Interviewer: The target is an SHSP domain-containing protein from Pseudomonadota: MSSRDLTMWMWAEACRLLEQAERRHRQFFRLGDLGGAQLAWEPPVDIFEDEGGILIVVALPGVPAERIEVSIDARTVVVRARRQIPFGARSVAIHRLEIPHGYFERRIQLPATQLELGARELIDGCLILSMRKVR

The starting nanobody, numbered sequentially along its chain, is: EVQLVESGGGVVQPGGSLRLSCAASGFSSFPSYTYWYRQAAGIERELIARIFLNILTTYVDSVKGRFTISRDNSENTMYLQMNSLRAEDTGLYYCAASPDGTSKIGSEKYWGQGTLVTVSS

This is the structural model for those sequences.
């Protein structure tokens, strides 16, 4: 293998690793822009579709149902939530604090135009929404 | 006016198979979230399988690999194929559905009346 071939291989491998790291980064919560003074996390979202509807899964770890709001505007679903840190007045040492807390907002643009809200459930730290296709 | 009706229960020997059906009527459209529960004598009703649209299915560990949940939206019907039946599968099997629309998270489910499955030698 020539030294040029090895260099090209190393460059290709570096590009592959950077792309892999970028894909993993997209799976994490990101700090979003609410268009105001308040910062909010953008939770990760999976979206699935079959002939009957669309299923949306939103990662909201530790968020109780009463602190989740879902609104629909045309083809945009807006999920808002709030998570408080679980230790109240007790003094504790924090060794690591990586799970997002505070405000969450995710705006989800949907591909279909004739949708109405189906069911919603909170399962294993995920909000699961369905959107039914209107005939 | 809305109704879920189970059918397909019966008596079967261990190792046998049954297919349960849950027909939905009175709904404006087939509910997005549907479930199978079972209740053995003296025990609280337990979730055994759920299916959200034809996309997300989950099962309790005791039935994985033996039971298959499915749905046919054109027939407004959900199914539970039960294979390799065991004595501990004996009980009353209920279908359930989450309300669609503006219902809150954790809203009360609609329930069927149940169909009895008996696994005995």
């Amino acid at each position: 293998m020539s030294s040029r071939d090895l260099t090209m291989w190393m460059w290709a491998e570096a590009c592959r690793l950077l792309e892999q790291a970028e894909r993993r980064h997209r799976q994490f919560f990101r700090l979003g822009d609410l268009g105001g003074a308040q910062l909010a996390w953008e939770p990760p979202v999976d979206i699935f579709e079959d002939e009957g509807g669309i299923l949306i899964v939103v990662a909201l770890p530790g968020v109780p149902a009463e602190r989740i709001e879902v609104s629909i505007d045309a083809r945009t679903v807006v999920v808002r939530a709030r998570r408080q840190i679980p230790f109240g007045a007790r003094s504790v040492a924090i060794h690591r604090l990586e799970i997002p807390h505070g405000y969450f907002e995710r705006r989800i643009q949907l591909p279909a135009t004739q949708l109405e809200l189906g069911a919603r459930e909170l399962i294993d730290g995920c909000l699961i929404l369905s959107m039914r296709k209107v005939r | 006016e809305v109704q879920l009706v189970e059918s397909g229960g019966g008596v079967v020997q261990p190792g046998g198979s049954l297919r349960l059906s849950c027909a939905a009527s009175g709904f404006s459209s087939f509910p997005s979230y549907t479930y199978w529960y079972r209740q053995a004598a003296g025990i609280e009703r337990e979730l055994i399988a759920r299916i959200f649209l034809n996309i997300l299915t989950t099962y309790v560990d005791s039935v994985k690999g033996r039971f298959t949940i499915s749905r046919d939206n054109s027939e407004n019907t959900m199914y539970l194929q039960m294979n390799s039946l065991r004595a501990e599968d004996t009980g009353l099997y209920y279908c359930a559905a989450s309300p669609d629309g503006t219902s809150k998270i954790g809203s009360e489910k609609y329930w069927g009346q149940g169909t009895l499955v008996t696994v005995s030698s």

Every structure and effect on binding here is predicted by a model rather than measured.

What happens in the first mutant, L53Y with P99F?

Designer: Binder L53, in CDR2, rests against target G53, I54 and L55, while P99, in CDR3, only grazes target A119. The pair is expected to reduce affinity sharply, and the model cannot place the mutant reliably. Two bulky rings may be hard to accommodate, or the loop may need proline's rigidity. The starting design remains the template.

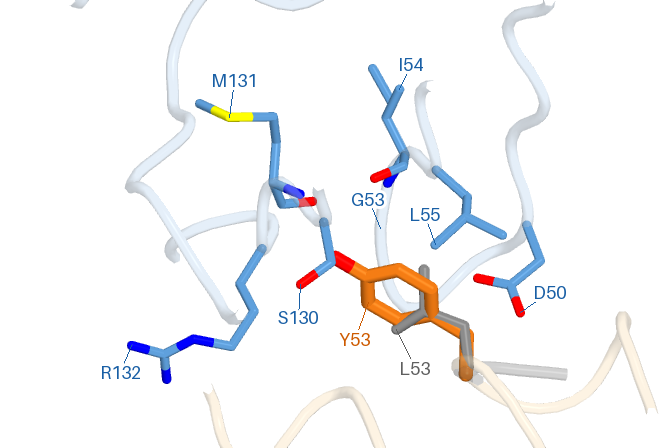
L53Y near target G53, I54 and L55, with the old side chain gray, the new one orange and target residues blue. Dashes in these pictures mark polar contacts in a single prediction; only those that persist from model to model count as bonds in the text.

Interviewer: What about D100L and G101R in CDR3?

Designer: Binder D100 forms a salt bridge with target R132 and hydrogen-bonds to the A119 backbone. Binder G101 bonds backbone to backbone with target L117 and G118. The predicted loss is large, with no dependable pose. Leucine cannot keep the charge pair, and arginine may obstruct the close approach that glycine allows.

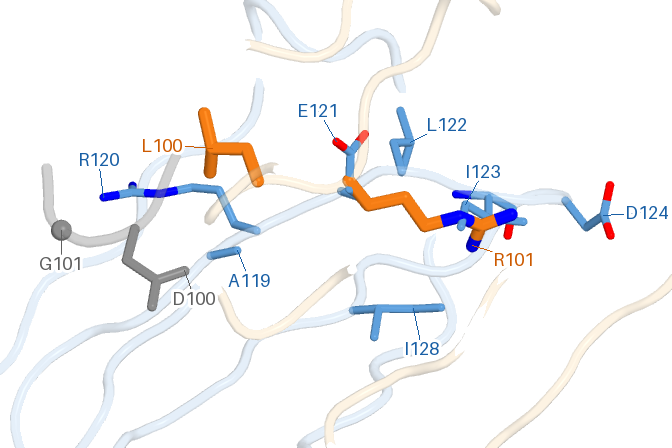
D100L and G101R, with target A119, R120 and E121.

Interviewer: And I55Y with S98K?

Designer: Binder I55 lies against target F48, E49, D50 and L55, and binder S98 hydrogen-bonds to target E121. This mutant is computed to be very unfavorable. No clear binding arrangement emerges, so crowding by the larger side chains is only a guess.

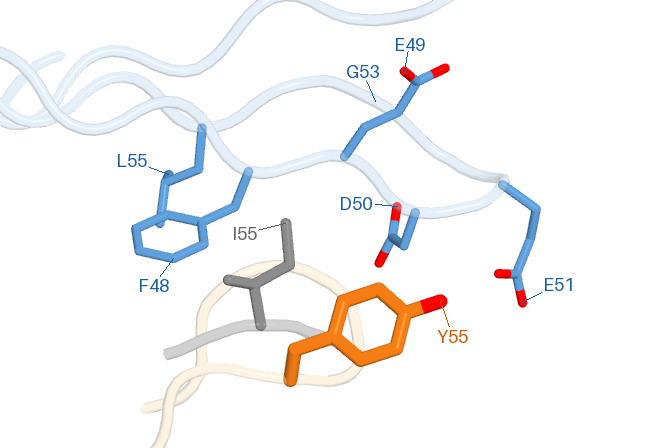
I55Y beside target F48, E49, D50 and L55.

Interviewer: How do F52A and N54G fare in CDR2?

Designer: Binder F52 covers target L55, I123 and I128, and the backbone of binder N54 bonds to target D50. Predicted binding is reduced, and the pose becomes uncertain. Alanine probably leaves that hydrophobic patch uncovered, while glycine may loosen the loop.

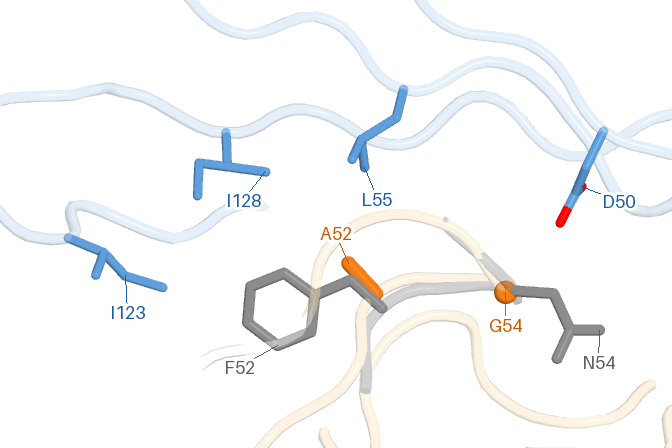
F52A and N54G, with target D50, L55, I123 and I128.

Interviewer: What do S98L and T102S do?

Designer: Binder S98 has that hydrogen bond to target E121, and T102 just brushes target R120. Together the changes are expected to enhance affinity, and both enter the template. Binder L98 lightly touches target A119, R120 and E121, and the S102 backbone bonds to target R120, although binder D100 loses its bond to target A119. CDR3 may sit better along this strand, but neither change can be credited alone.

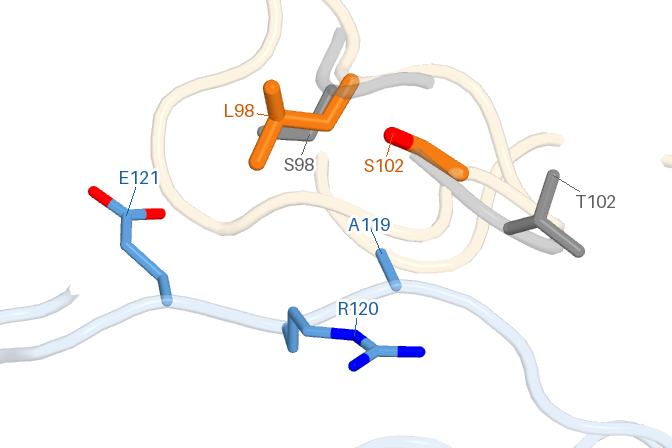
S98L and T102S beside target A119, R120 and E121.

Interviewer: On that template, what about L53Y and L56F?

Designer: Binder L53 meets target G53, I54 and L55, and binder L56 meets target L55 and I128. The modelled interaction gets much weaker, without a trustworthy pose. Both mutants containing L53Y fare badly, suggesting that the ring fits poorly, though each carries a second change.

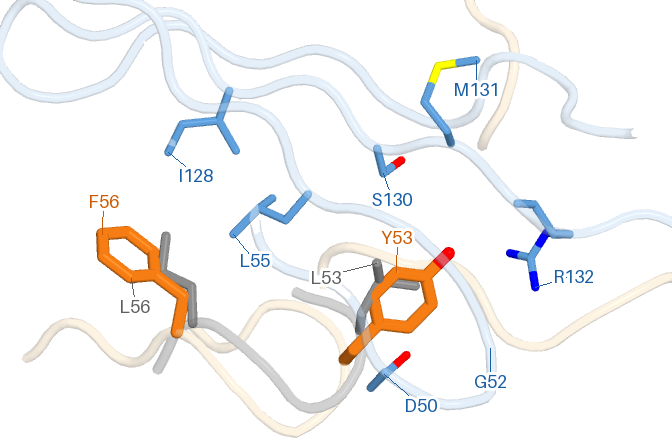
L53Y and L56F, with target D50, L55, I128 and S130.

Interviewer: And Y33R with L53I?

Designer: Binder Y33, in CDR1, nestles among target L55, A119, R120, E121, I128 and S130, hydrogen-bonding to nearby target backbone. Binder L53 still lies along target G53 to L55. There is a large predicted loss, and the model finds no convincing placement. Burying arginine's charge is probably costly, and isoleucine's different branching may also matter.

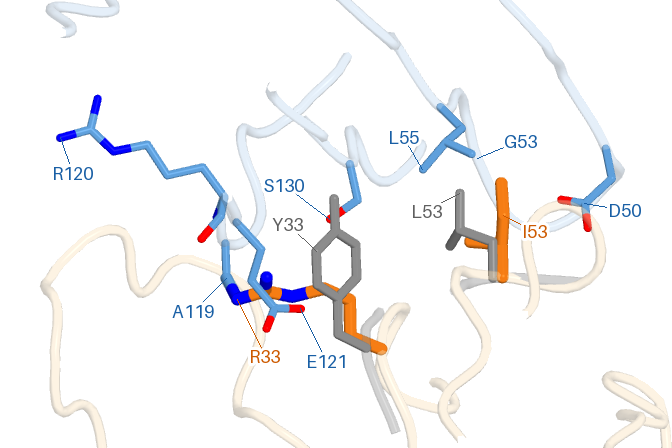
Y33R and L53I, with target G53, L55, A119 and E121.

Interviewer: What follows from F52L and L53G?

Designer: In this template, binder F52 contacts target L55, E121, I123 and I128, with binder L53 alongside on target G53 to L55. Predicted binding is greatly reduced. The pose is unresolved, but both changes remove hydrophobic surface, which likely weakens CDR2's hold.

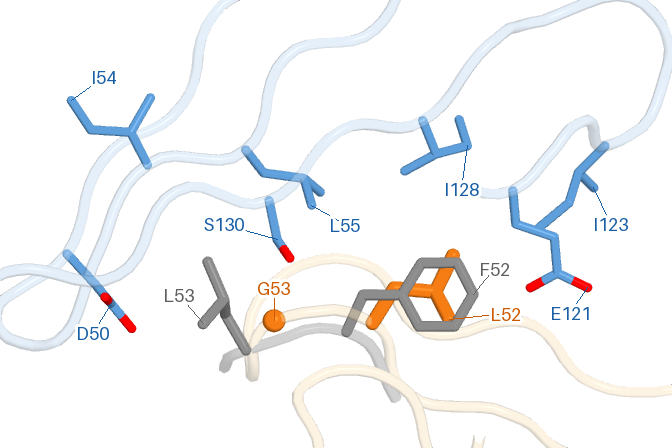
F52L and L53G near target I54, L55, I123 and I128.

Interviewer: How about L56V and S102E?

Designer: Binder L56 touches target L55 and I128, and the S102 backbone bonds to target R120. The pair is computed to be unfavorable. The shorter valine reaches only target L55, while the glutamate skims target L117 and R120, losing the backbone bond and forming no salt bridge. Either lost contact could contribute.

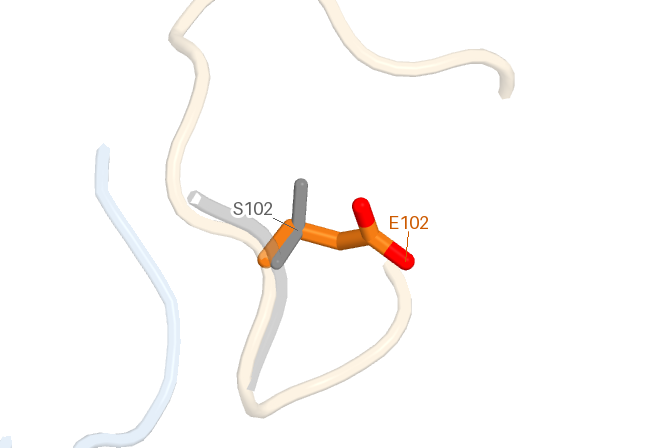
The binder's S102E change in close-up.

Interviewer: What happens with S32A and I55R?

Designer: Binder S32 hydrogen-bonds to target S130, and I55 occupies the patch formed by target F48, E49, D50 and L55. Affinity is expected to fall steeply, and no reliable complex is modelled. Despite its acidic residues, the patch may prefer a compact nonpolar partner. Alanine also gives up serine's hydroxyl.

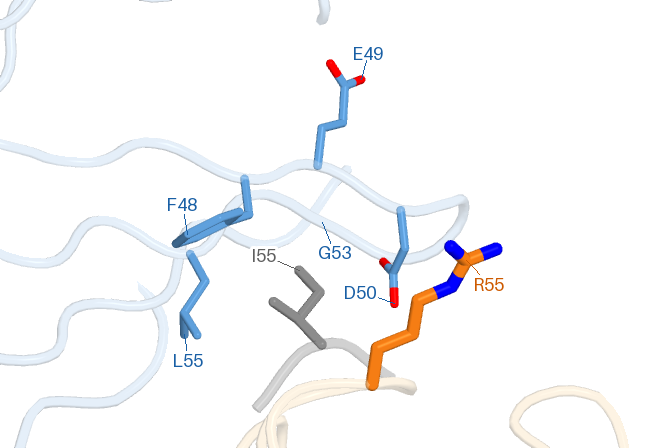
I55R beside target F48, E49, D50 and L55.

Interviewer: And Y33F with T34M?

Designer: Binder Y33 sits between the target strands carrying A119 and I128, bonding to the backbone of target A119, I128, L129 and S130. Binder T34 has no consistent target contact. The result is a large predicted gain, and both changes join the template. F33 loses the hydrogen bonds but keeps the packing and extends it to target L129, while M34 still makes no lasting contact. The site may suit a ring without a buried hydroxyl, or methionine may support the loop from within. This mutant cannot separate the two.

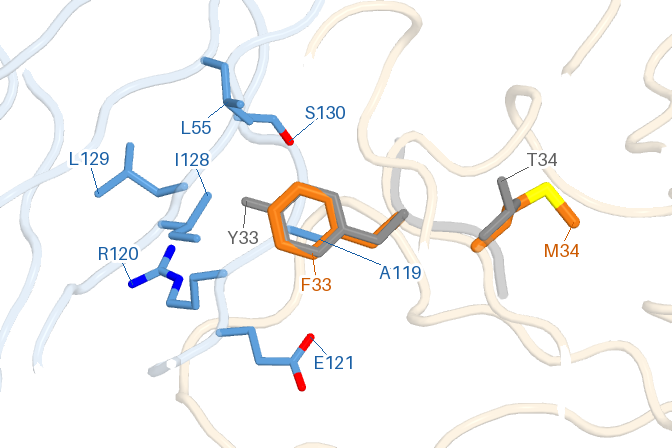
Y33F and T34M, with target L55, A119, I128, L129 and S130.

Interviewer: From there, what do I55Y and S103Y do?

Designer: Binder I55 lies on target F48, E49, D50 and L55, while S103 hardly reaches target R120. The modelled interaction gets far weaker. Binder Y55 loses target E49, although Y103 spreads over target V70, L117 to R120 and L129, and bonds to R120 and S130. Those added contacts do not explain the loss. I55Y appears in both this and an earlier poor mutant, making it a suspect.

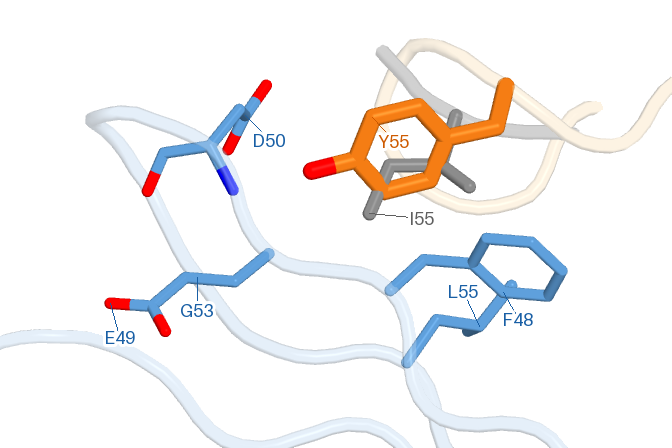
I55Y with target F48, D50, G53 and L55.

Interviewer: What about F33V and S102Q?

Designer: Binder F33 spans target L55, A119 to E121 and I128 to S130, and S102 makes its backbone bond to target R120. These changes are expected to reduce affinity. Valine keeps only target A119, and glutamine loses the bond. Other binder residues pick up contacts with target A119 and E121, apparently too little to compensate.

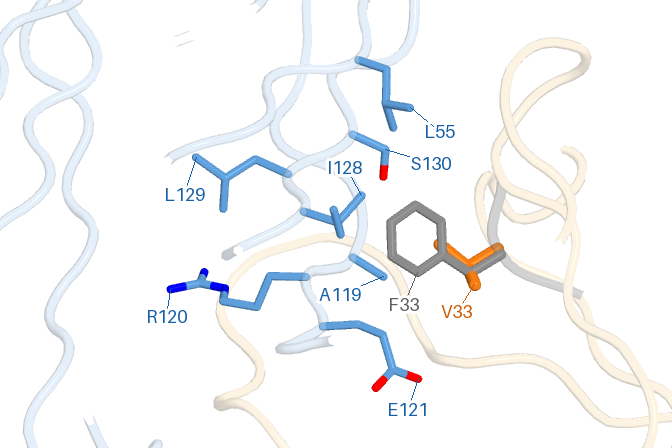
F33V among target L55, A119, E121 and I128.

Interviewer: How do S32V and K104D compare with the template?

Designer: Binder S32 bonds to target S130, and K104 makes glancing contact with target R120. They bring a predicted loss. Valine touches target S130 without the hydrogen bond, and aspartate forms no salt bridge with target R120. CDR2 gains some packing, but binder F33 loses target L129 and G101 loses its bond to target L117, suggesting a less favorable seating.

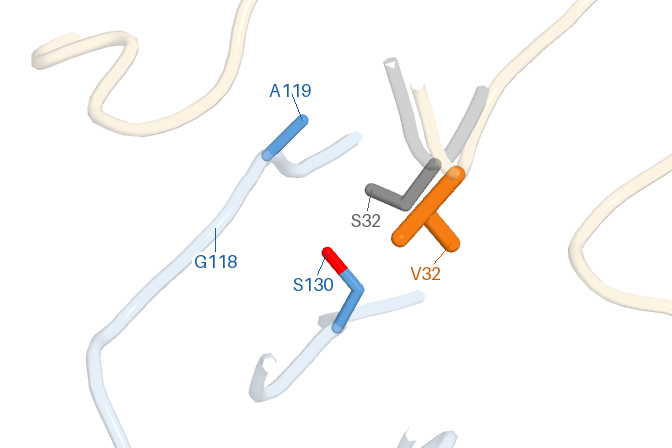
S32V near target G118, A119 and S130.

Interviewer: And S29G with S32M?

Designer: Binder S29 touches and hydrogen-bonds to target R132, while S32 bonds to target S130. Predicted binding is essentially unchanged, so the template stays. Glycine scarcely meets target R132, but methionine lies along target S130, M131 and R132. The new packing may offset the lost hydrogen bonds.

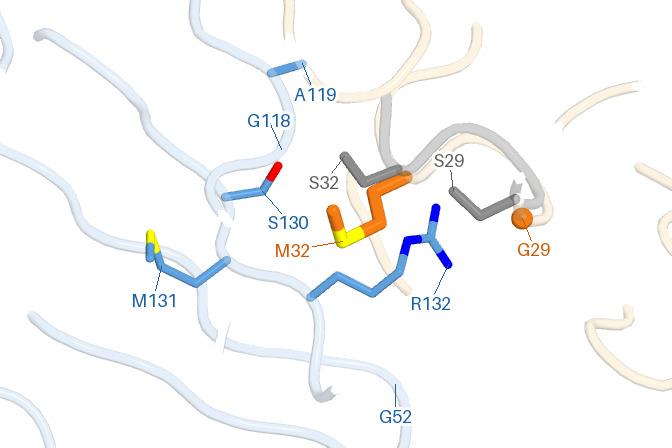
S29G and S32M, with target S130, M131 and R132.

Interviewer: What comes of F52L and D100R?

Designer: Binder F52 covers target L55, I123 and I128, and D100 pairs with target R132. The mutant is computed to be unfavorable. Leucine retains only target I128. Arginine finds a salt bridge with target E116 but puts positive charge beside target R132, and binder G101 loses its bond to target L117. Repulsion and thinner packing are both plausible causes.

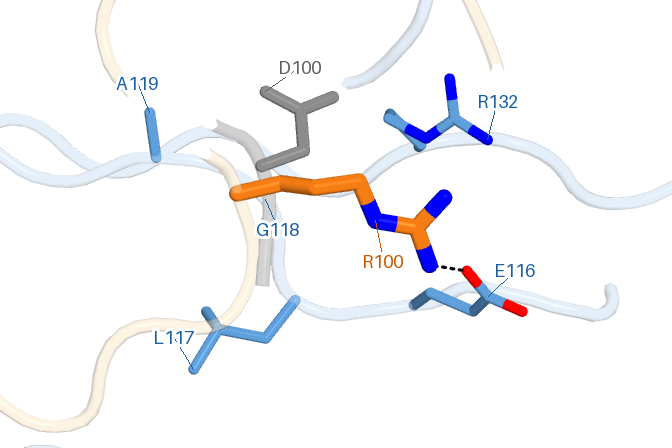
D100R near target E116, G118 and R132.

Interviewer: What if F52L comes with I55F?

Designer: Binder F52 has those same hydrophobic partners, and I55 rests on target F48, E49, D50 and L55. Predicted binding is strongly reduced. Leucine again holds only target I128. Binder F55 keeps isoleucine's neighbors, but N54 loses its backbone bond to target D50. Moving the ring from position 52 to 55 may both uncover one patch and displace the loop.

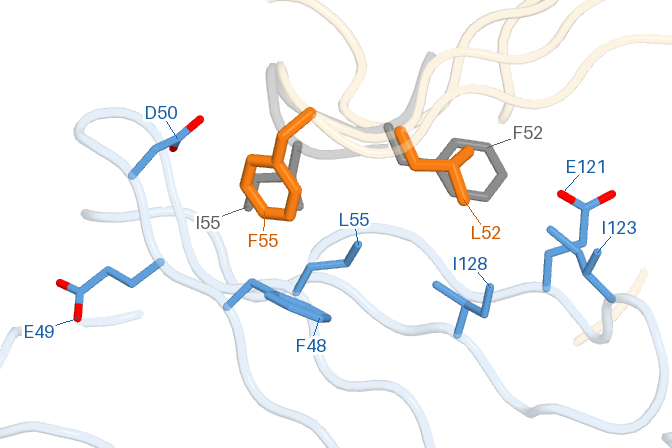
F52L and I55F, with target F48, D50, L55, I123 and I128.

Interviewer: And F33L with L53E?

Designer: Binder F33 fills the site lined by target L55, A119 to E121 and I128 to S130, and binder L53 touches target G53 and I54. The predicted loss is large. Leucine reaches only target A119 and E121. Glutamate forms a salt bridge with target R132, but CDR2 loses packing on target I123 and E49 and its bond to target D50. The charge pair seemingly cannot repay the disturbed fit.

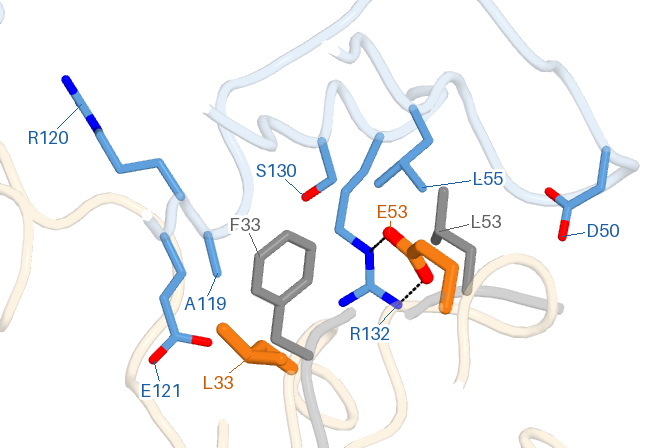
F33L and L53E, with target A119, E121, S130 and R132.

Interviewer: Which design comes out best overall?

Designer: The template carrying Y33F, T34M, S98L and T102S, which is predicted to bind far better than the start: EVQLVESGGGVVQPGGSLRLSCAASGFSSFPSFMYWYRQAAGIERELIARIFLNILTTYVDSVKGRFTISRDNSENTMYLQMNSLRAEDTGLYYCAALPDGSSKIGSEKYWGQGTLVTVSS

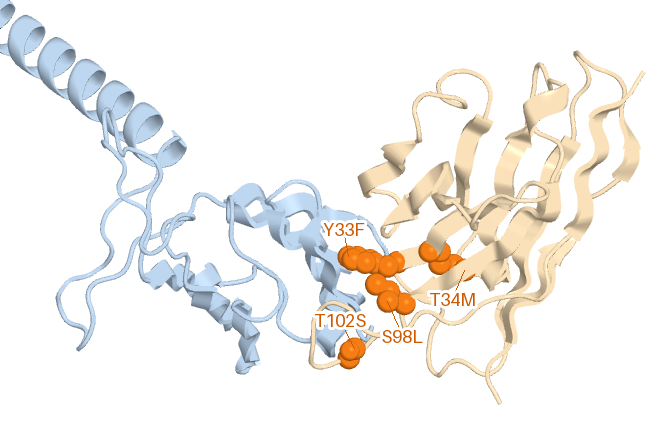
The whole final complex, with the target pale blue, the binder pale orange and side chains that differ from the start as orange spheres.

Interviewer: What does this target want from a binder?

Designer: The predictions favor hydrophobic coverage of its strands, flanked by backbone hydrogen bonds. Since the changes come in pairs, preferences at single positions are inferences. At the center, they favor binder F33, accompanied by M34, and F52 over target L55, I123 and I128. Mutants with smaller residues at either ring all lose ground. Nearby, they favor aliphatic L53, I55 and L56 on the binder.

In CDR3, they favor an acidic residue at 100 facing target R132, glycine at 101 against the target backbone, and L98 together with S102. Binder Y35, R50 and I105 also contact the target, but no mutant tests them. Positions 29 and 32 show some tolerance, accepting glycine and methionine together.

They argue against aromatic rings at binder positions 53, 55 and 56, charges at 33, 53 and 55, and reversing the charge at 100. Extra contacts or a new salt bridge bring no predicted gain in mutants that also disturb the existing packing.